Interviewer: The target is an aminotransferase class I/II-fold pyridoxal phosphate-dependent enzyme from Pseudomonadota: MGICGSVIDEAIAAQVLEQRDRLLSDTHARIGQRLKTMREWIAGEPLVDWVEPTGGVVCLPHLSGLVGRDMTRFHQRLLADHGTYVGPGHWFDMPAQFVRIGFDWPTAAELQQGLAGISAAMRVELAAS

The starting design is a 63-residue minibinder: PETLEEVIERLRRSIIYLEPPPDPMTVEQDGDTVYGYLGDAVFVIVEDADGEYRITTRPRPPQ

Folding the sequences together gives this model.
């Protein structure tokens, strides 16, 4: 099939494809920044480790510092003291020390604040006897 | 001064969701006390003597 249709129709199609490519690039850039925020948090928080996600916008950090601790109490305090909700691991057939975070779901500022809240709540839990 | 509805809405909007919960915060009223349920917490909202609403948090009772 050769080039069919008018030169104008092809120019309109090219503009639509360029807009789609910009929107996809902007989305990839946003997700990349959110993943960078997660990587920096993991690197700076010795109480947490993870298997870094290979795609998507969801991760399952392992709160390794809280092994053996009361995770219900942790989630309560996180919500009460920091207004922050994360997915409890036991809802996903994982040990309770895993949490689920959809890192593109909040705003960038909310993600930063929520991760700091997790770090703070972990230390409160560890200081409790 | 805030109305009860405004306090409830401010509480709902104050939560940072790093994961969408399976259910949004549910609210129940029992007499003069309002209870907001989310995850493992209960937000308890009562009107004080000055007509101001106070919010405290306690563990959700075990099932």
């Amino acid at each position: 099939m050769g080039i069919c249709g008018s030169v104008i129709d092809e120019a309109i199609a090219a503009q639509v494809l360029e807009q789609r490519d910009r929107l996809l690039s902007d989305t990839h850039a946003r997700i990349g920044q959110r993943l960078k925020t997660m990587r920096e948090w993991i690197a700076g928080e010795p109480l947490v480790d993870w298997v870094e996600p290979t795609g998507g916008v969801v991760c399952l950090p392992h709160l390794s510092g809280l092994v053996g601790r009361d995770m219900t109490r942790f989630h309560q305090r996180l919500l009460a003291d920091h207004g922050t909700y994360v997915g409890p691991g036991h809802w996903f057939d994982m040990p309770a020390q895993f949490v689920r975070i959809g890192f593109d779901w909040p705003t960038a500022a909310e993600l930063q604040q929520g991760l700091a809240g997790i770090s703070a709540a972990m230390r409160v839990e560890l200081a409790a006897s | 001064p805030e109305t009860l509805e405004e306090v409830i809405e401010r509480l709902r909007r104050s939560i940072i969701y790093l994961e969408p919960p399976p259910d949004p915060m549910t609210v129940e009223q029992d007499g003069d006390t309002v209870y907001g349920y989310l995850g493992d917490a209960v937000f308890v909202i009562v009107e004080d003597a000055d007509g101001e609403y106070r919010i405290t948090t306690r563990p959700r009772p075990p099932q």

Where do they meet?

Designer: A binder loop lies along the target, with Ile16 and Leu18 making backbone hydrogen bonds to it. Binder Leu18 sits among largely hydrophobic target residues, and binder Glu19 forms a salt bridge with target Arg100. The binder's strands rest against a target helix bearing Gln76, Leu79 and Ala80. All these structures, and the effects judged at their interfaces, are computed predictions rather than measurements.

Interviewer: What happens with the binder changes p.Ile16Val/p.Glu19Arg/p.Phe43Trp?

Designer: That mutant is predicted to bind far worse, and has no reliable placement. Arginine puts a positive charge where glutamate pairs with target Arg100, so repulsion is plausible. But the loop's Ile16 also shrinks, and Phe43, on the third strand against target Leu79, grows, so the cause is uncertain.

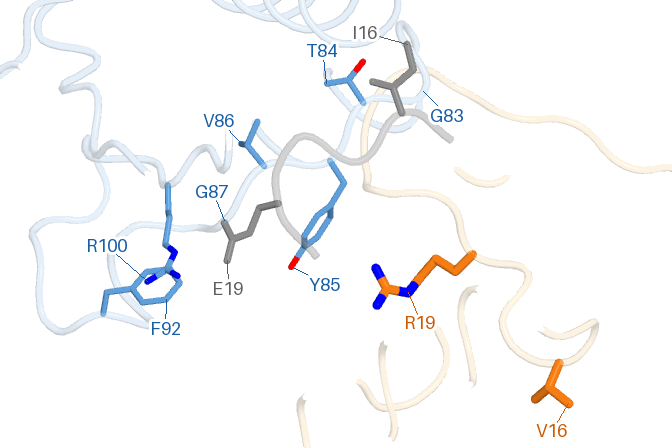
Changes p.Ile16Val/p.Glu19Arg near target Gly83, Tyr85 and Arg100, with old side chains gray, new ones orange and target residues blue. Each close-up shows one of several predicted models, with close polar atoms joined by dashes; the text follows the consensus of the predictions, so the two can differ.

Interviewer: And p.Tyr17Ile/p.Leu38Gln?

Designer: It is expected to be a much weaker binder, with no dependable pose. The loop loses an aromatic ring that rests on target Tyr85, while Leu38, on the second strand at the fringe of target Leu79 and Tyr85, turns polar. Either could loosen the packing there.

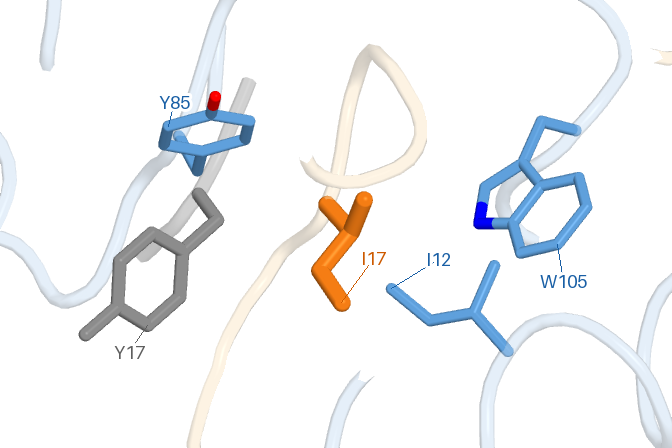
The change p.Tyr17Ile beside target Tyr85 and Trp105.

Interviewer: What about p.Ile16Asn/p.Pro59His?

Designer: Predicted binding is about the same, so the starting sequence remains the working design. Asn16 keeps the backbone bonds to target Gly83 and Tyr85, loses contact with Gln113 and gains a hydrogen bond to the Glu110 backbone. On the binder's fourth strand, His59 meets target Gln76 as proline does.

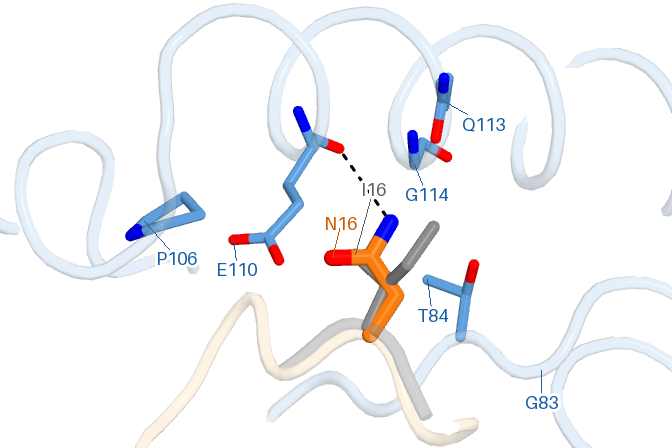
The change p.Ile16Asn near target Gly83, Glu110 and Gln113.

Interviewer: How does p.Leu18Lys/p.Pro59Arg fare?

Designer: It is predicted to bind far worse, and its position on the target becomes uncertain. Leu18 nestles among target Thr84, Val86, Ile101, Pro106, Leu111 and Gly114, where burying lysine's charge would probably be costly. The arginine replacing Pro59, beside target Gln76, may contribute too.

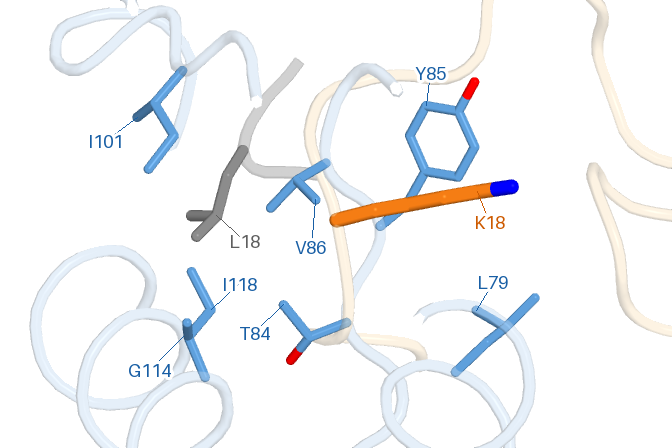
The change p.Leu18Lys among target Thr84, Val86, Ile101 and Gly114.

Interviewer: What does p.Gln29Arg/p.Arg58Asn do?

Designer: This mutant is expected to be a stronger binder and becomes the working design. Position 29, on the first strand, has no lasting target contact either way, and position 58, on the fourth, goes from grazing target Gln76 to grazing Asp81. Elsewhere, binder Asp40 gains contact with target His75, Pro88 and His90. The changed residues' own contacts don't explain the gain.

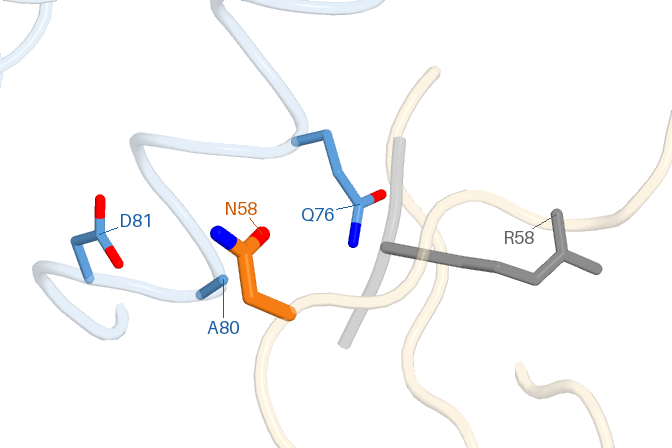
The change p.Arg58Asn near target Gln76, Ala80 and Asp81.

Interviewer: And p.Ile15Trp?

Designer: It is predicted to bind about as well, and isn't kept. This loop position retains target Leu79 and adds Gly83, so there seems to be room for a larger hydrophobic group, with no clear benefit.

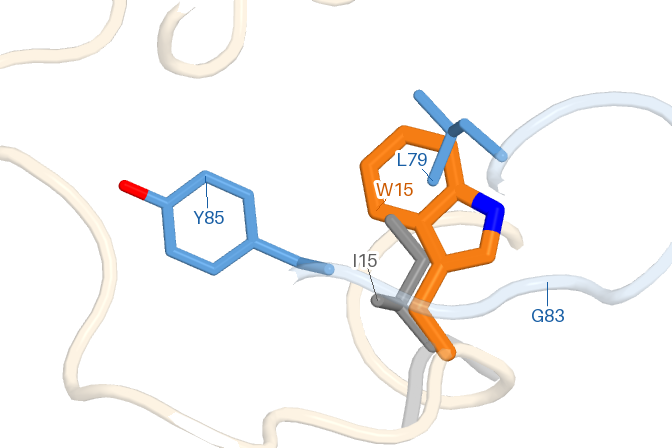
The change p.Ile15Trp beside target Leu79, Gly83 and Tyr85.

Interviewer: What about p.Pro21Phe?

Designer: A weaker binder is expected. Pro21 lightly brushes target Tyr85 and Trp105, whereas phenylalanine only skims Arg100. Binder Glu19 loses its packing against target Arg100, and binder Pro22 leaves target Trp91. Proline's rigidity may help position its loop neighbours.

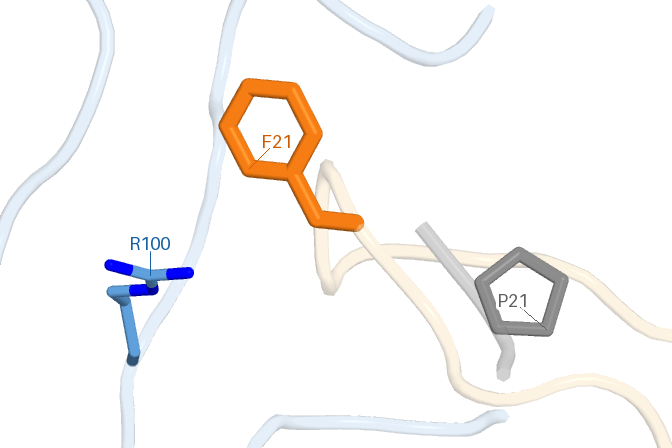
The change p.Pro21Phe near target Arg100.

Interviewer: How does p.Leu18Ile come out?

Designer: It is predicted to bind far worse, with no trustworthy pose. Isoleucine is as large and greasy as leucine but branches closer to the backbone. The pocket around target Val86 and Ile101 therefore appears to select for shape as well as hydrophobicity.

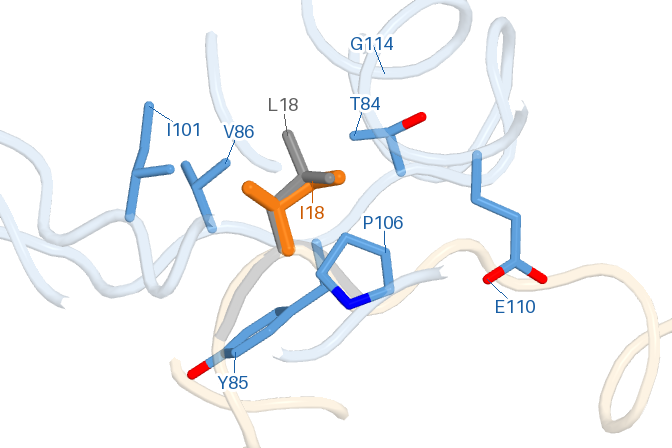
The change p.Leu18Ile among target Val86, Ile101, Pro106 and Gly114.

Interviewer: And p.Glu19Arg alone?

Designer: That is expected to be a much weaker binder, and it cannot be placed reliably. Glu19 pairs with target Arg100 and, in this working design, hydrogen bonds to the target's Gly102 backbone. Reversing the charge probably turns attraction into repulsion, and could by itself account for the first mutant's result.

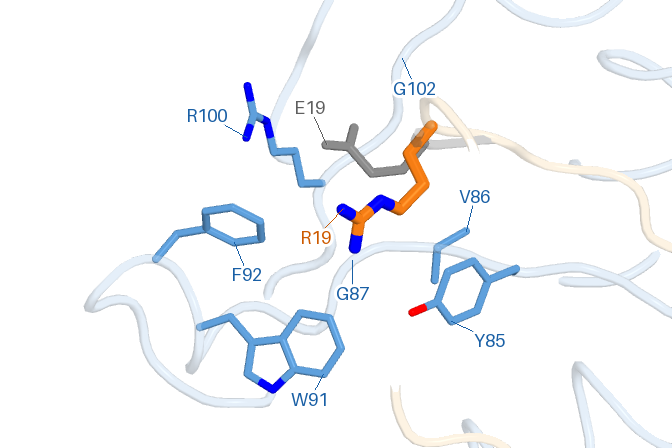
The change p.Glu19Arg near target Phe92, Arg100 and Gly102.

Interviewer: What does p.Gly39Ala do?

Designer: The mutant is predicted to bind worse. This loop glycine only grazes target Tyr85, Pro88 and Trp91. Alanine presses on Tyr85, but binder Leu38 loses that ring and binder Asp40 loses target His75. Even a methyl group may disturb how the loop sits.

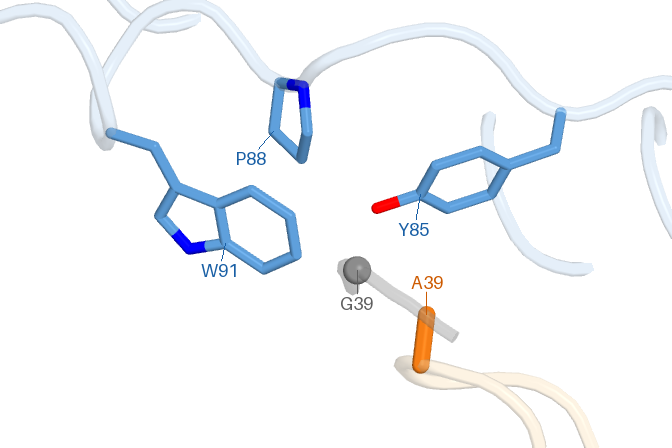
The change p.Gly39Ala beside target Tyr85, Pro88 and Trp91.

Interviewer: What about p.Ala41Val?

Designer: It is predicted to bind better, and joins the working design. On the third strand, alanine touches target His75 and Leu79; valine keeps these and reaches Gln76, probably filling the space against the helix more fully. Neighbouring binder Asp40 also gains a hydrogen bond to target Trp91.

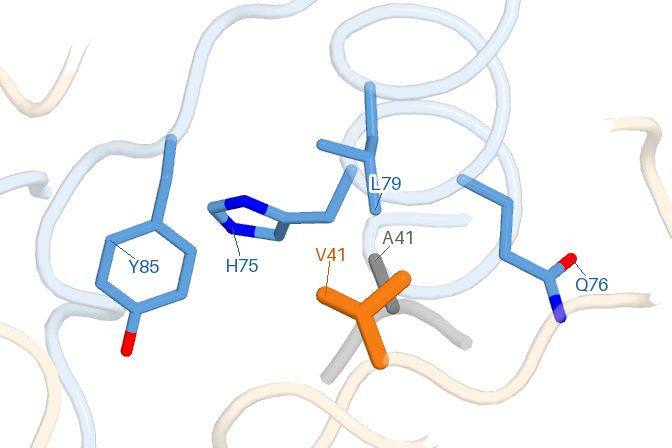
The change p.Ala41Val against target His75, Gln76 and Leu79.

Interviewer: And p.Leu18Ser/p.Glu19Asp/p.Thr57Ile?

Designer: A far weaker binder is expected, with no settled placement. Serine would leave the Leu18 pocket largely empty, and aspartate shortens the reach toward target Arg100. On the fourth strand, Thr57 loses its hydroxyl beside target Gln76 and Arg77. Their effects can't be separated.

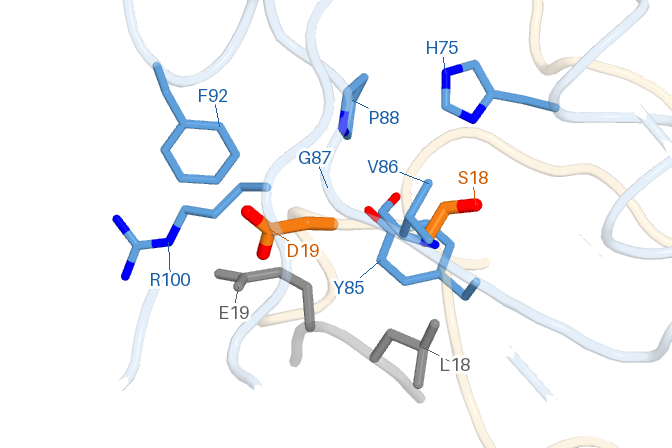
Changes p.Leu18Ser/p.Glu19Asp near target Tyr85, Val86 and Arg100.

Interviewer: How does p.Leu38Lys/p.Asp40Leu fare?

Designer: It is predicted to bind much worse and lacks a credible pose. Leu38 now lies against target Leu79 and Tyr85, where a charge may fit poorly. The loop's Asp40 hydrogen bonds to target His90 and Trp91, which a leucine side chain cannot do. Either could be responsible.

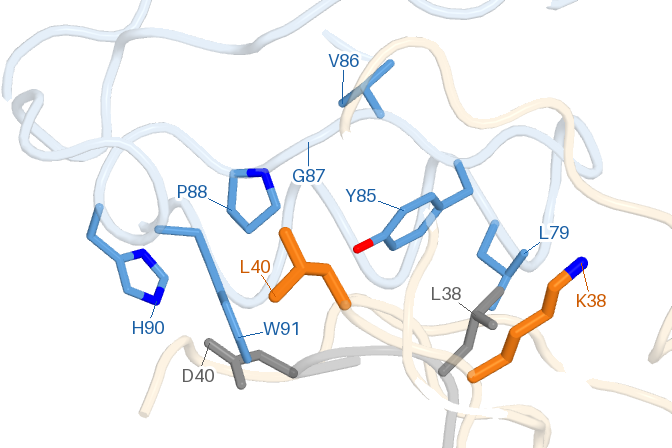
Changes p.Leu38Lys/p.Asp40Leu near target Leu79, Tyr85, His90 and Trp91.

Interviewer: What about p.Glu19Lys/p.Leu38Phe/p.Gly39Thr?

Designer: This one is expected to be a far weaker binder, with no reliable docking. Lysine would face the like charge of target Arg100, while phenylalanine and threonine add bulk near target Tyr85. The earlier single changes cast suspicion on both positions 19 and 39.

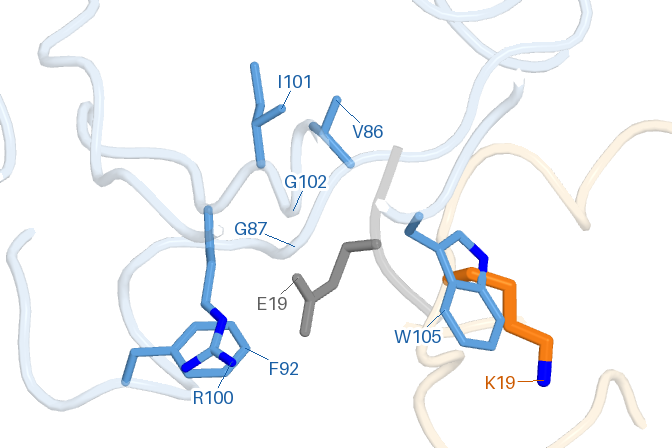
The change p.Glu19Lys near target Val86, Phe92 and Arg100.

Interviewer: And p.Ile16Gln/p.Glu19Tyr/p.Leu38Trp?

Designer: It is predicted to bind far worse, and its pose is uncertain. Tyrosine cannot make the salt bridge to target Arg100, and tryptophan may crowd target Leu79 and Tyr85. Position 16 accepts polar asparagine in an earlier mutant, so glutamine is less suspect, though not cleared.

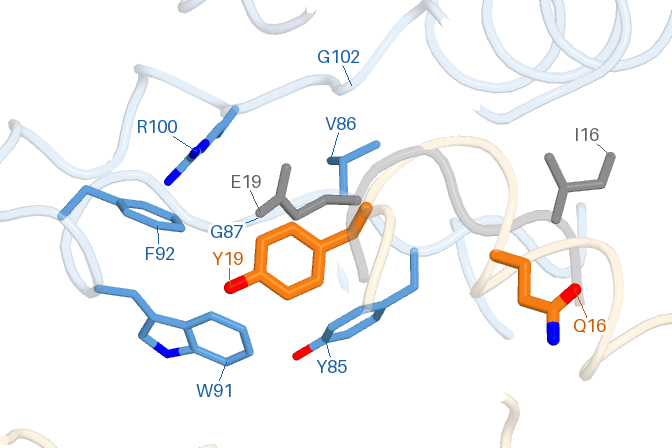
Changes p.Ile16Gln/p.Glu19Tyr with target Tyr85, Phe92 and Arg100.

Interviewer: What does p.Ile15Val do?

Designer: A much weaker binder is expected. Valine still touches target Leu79, but binder Val42 loses a backbone hydrogen bond to target Gln76, and binder Ile55 leaves target Ala80. Since tryptophan is tolerated, position 15 may need a minimum bulk, though its own contacts don't explain so large a drop.

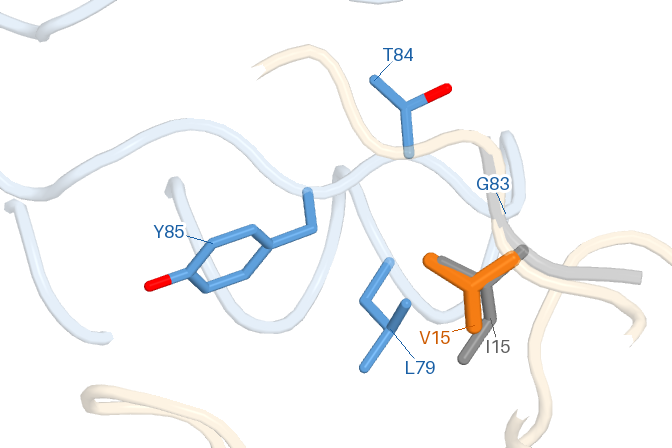
The change p.Ile15Val beside target Leu79, Gly83 and Tyr85.

Interviewer: What about p.Gly36Ala/p.Glu52Arg/p.Asn58Arg?

Designer: That mutant is predicted to bind better and becomes the working design. Positions 36 and 52, on the second and fourth strands, have no persistent target contact before or after, and the restored Arg58 skims target Gln76 as asparagine does. Binder Pro21 shifts from target Tyr85 to Trp105, and binder Asp40 trades packing against target Trp91 for Pro88. The benefit may be indirect, perhaps through the fold or overall charge, and no single change can be credited.

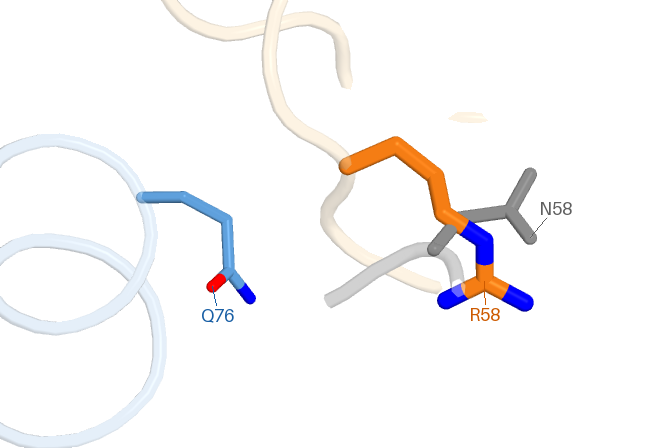
The change p.Asn58Arg near target Gln76.

Interviewer: How does p.Ile16Val/p.Leu38Thr come out?

Designer: It is expected to be a far weaker binder. Val16 keeps isoleucine's contacts, but Thr38 loses target Tyr85 and scarcely reaches Leu79, while binder Asp40 loses its hydrogen bond to target His90. That points toward the smaller, more polar residue at 38, without isolating it.

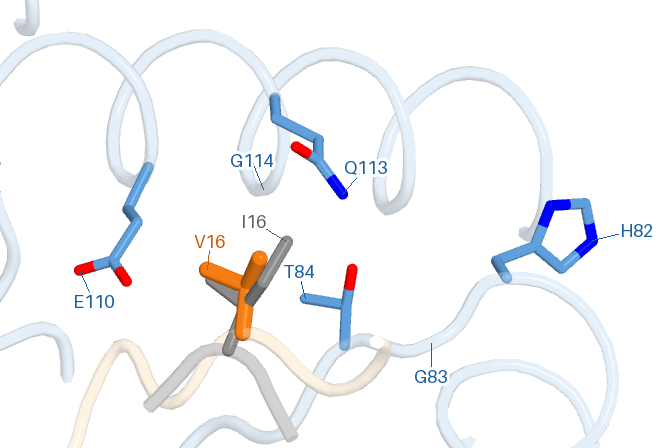
The change p.Ile16Val near target Gly83, Glu110 and Gln113.

Interviewer: And p.Glu19Asp/p.Leu38Phe?

Designer: It is predicted to bind much worse. Asp19 keeps the salt bridge to target Arg100 but loses glutamate's packing along target Tyr85, Val86 and Gly87, suggesting that length matters as well as charge. Phe38 retains leucine's partners, yet its bulk could contribute, as nearby binder Val41 loses target His75.

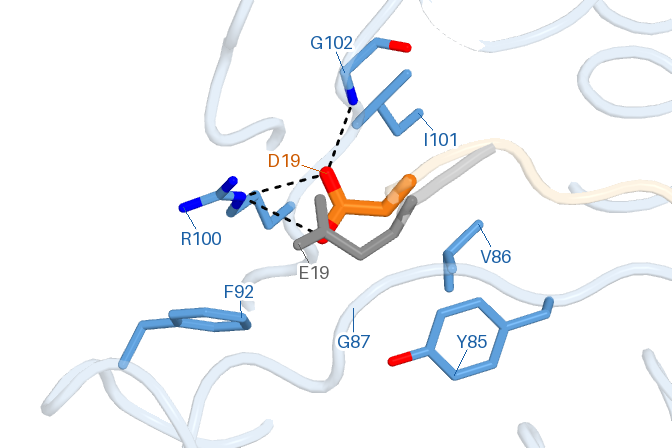
The change p.Glu19Asp near target Val86, Gly87, Arg100 and Gly102.

Interviewer: Which design is best overall?

Designer: The working design carrying p.Gln29Arg/p.Gly36Ala/p.Ala41Val/p.Glu52Arg, with position 58 back to arginine, is predicted to bind far better than the start: PETLEEVIERLRRSIIYLEPPPDPMTVERDGDTVYAYLGDVVFVIVEDADGRYRITTRPRPPQ

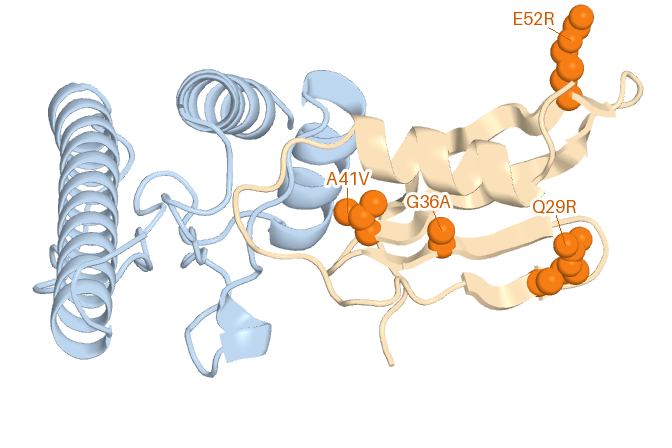
The whole final complex, with the target pale blue, the binder pale orange and side chains that differ from the start as orange spheres.

Interviewer: What does this target want from a binder?

Designer: The predictions favor a loop whose backbone hydrogen bonds to target Gly83, Tyr85 and Gly102, with leucine at binder position 18 for the hydrophobic pocket and glutamate at 19 for target Arg100. Around them, they favor proline at 21 and a hydrophobic residue at least as large as isoleucine at 15. Position 16 can be isoleucine or, apparently, asparagine.

On the adjoining patch, they favor valine at binder position 41 against the target helix, the only gain traced to a single change, and glycine at 39. Leucine at 38 against target Leu79 and Tyr85, and aspartate at 40 for target His90 and Trp91, also look worth keeping, although neither is changed alone. Binder Arg29, Ala36 and Arg52 accompany predicted gains without lasting target contact.

The predictions argue against a positive charge at 19, an isoleucine at 18, a smaller residue at 15 and added bulk at 39. Less certainly, they also disfavor polar residues at 18 or 38, aromatic ones at 38, and a shorter or uncharged side chain at 19.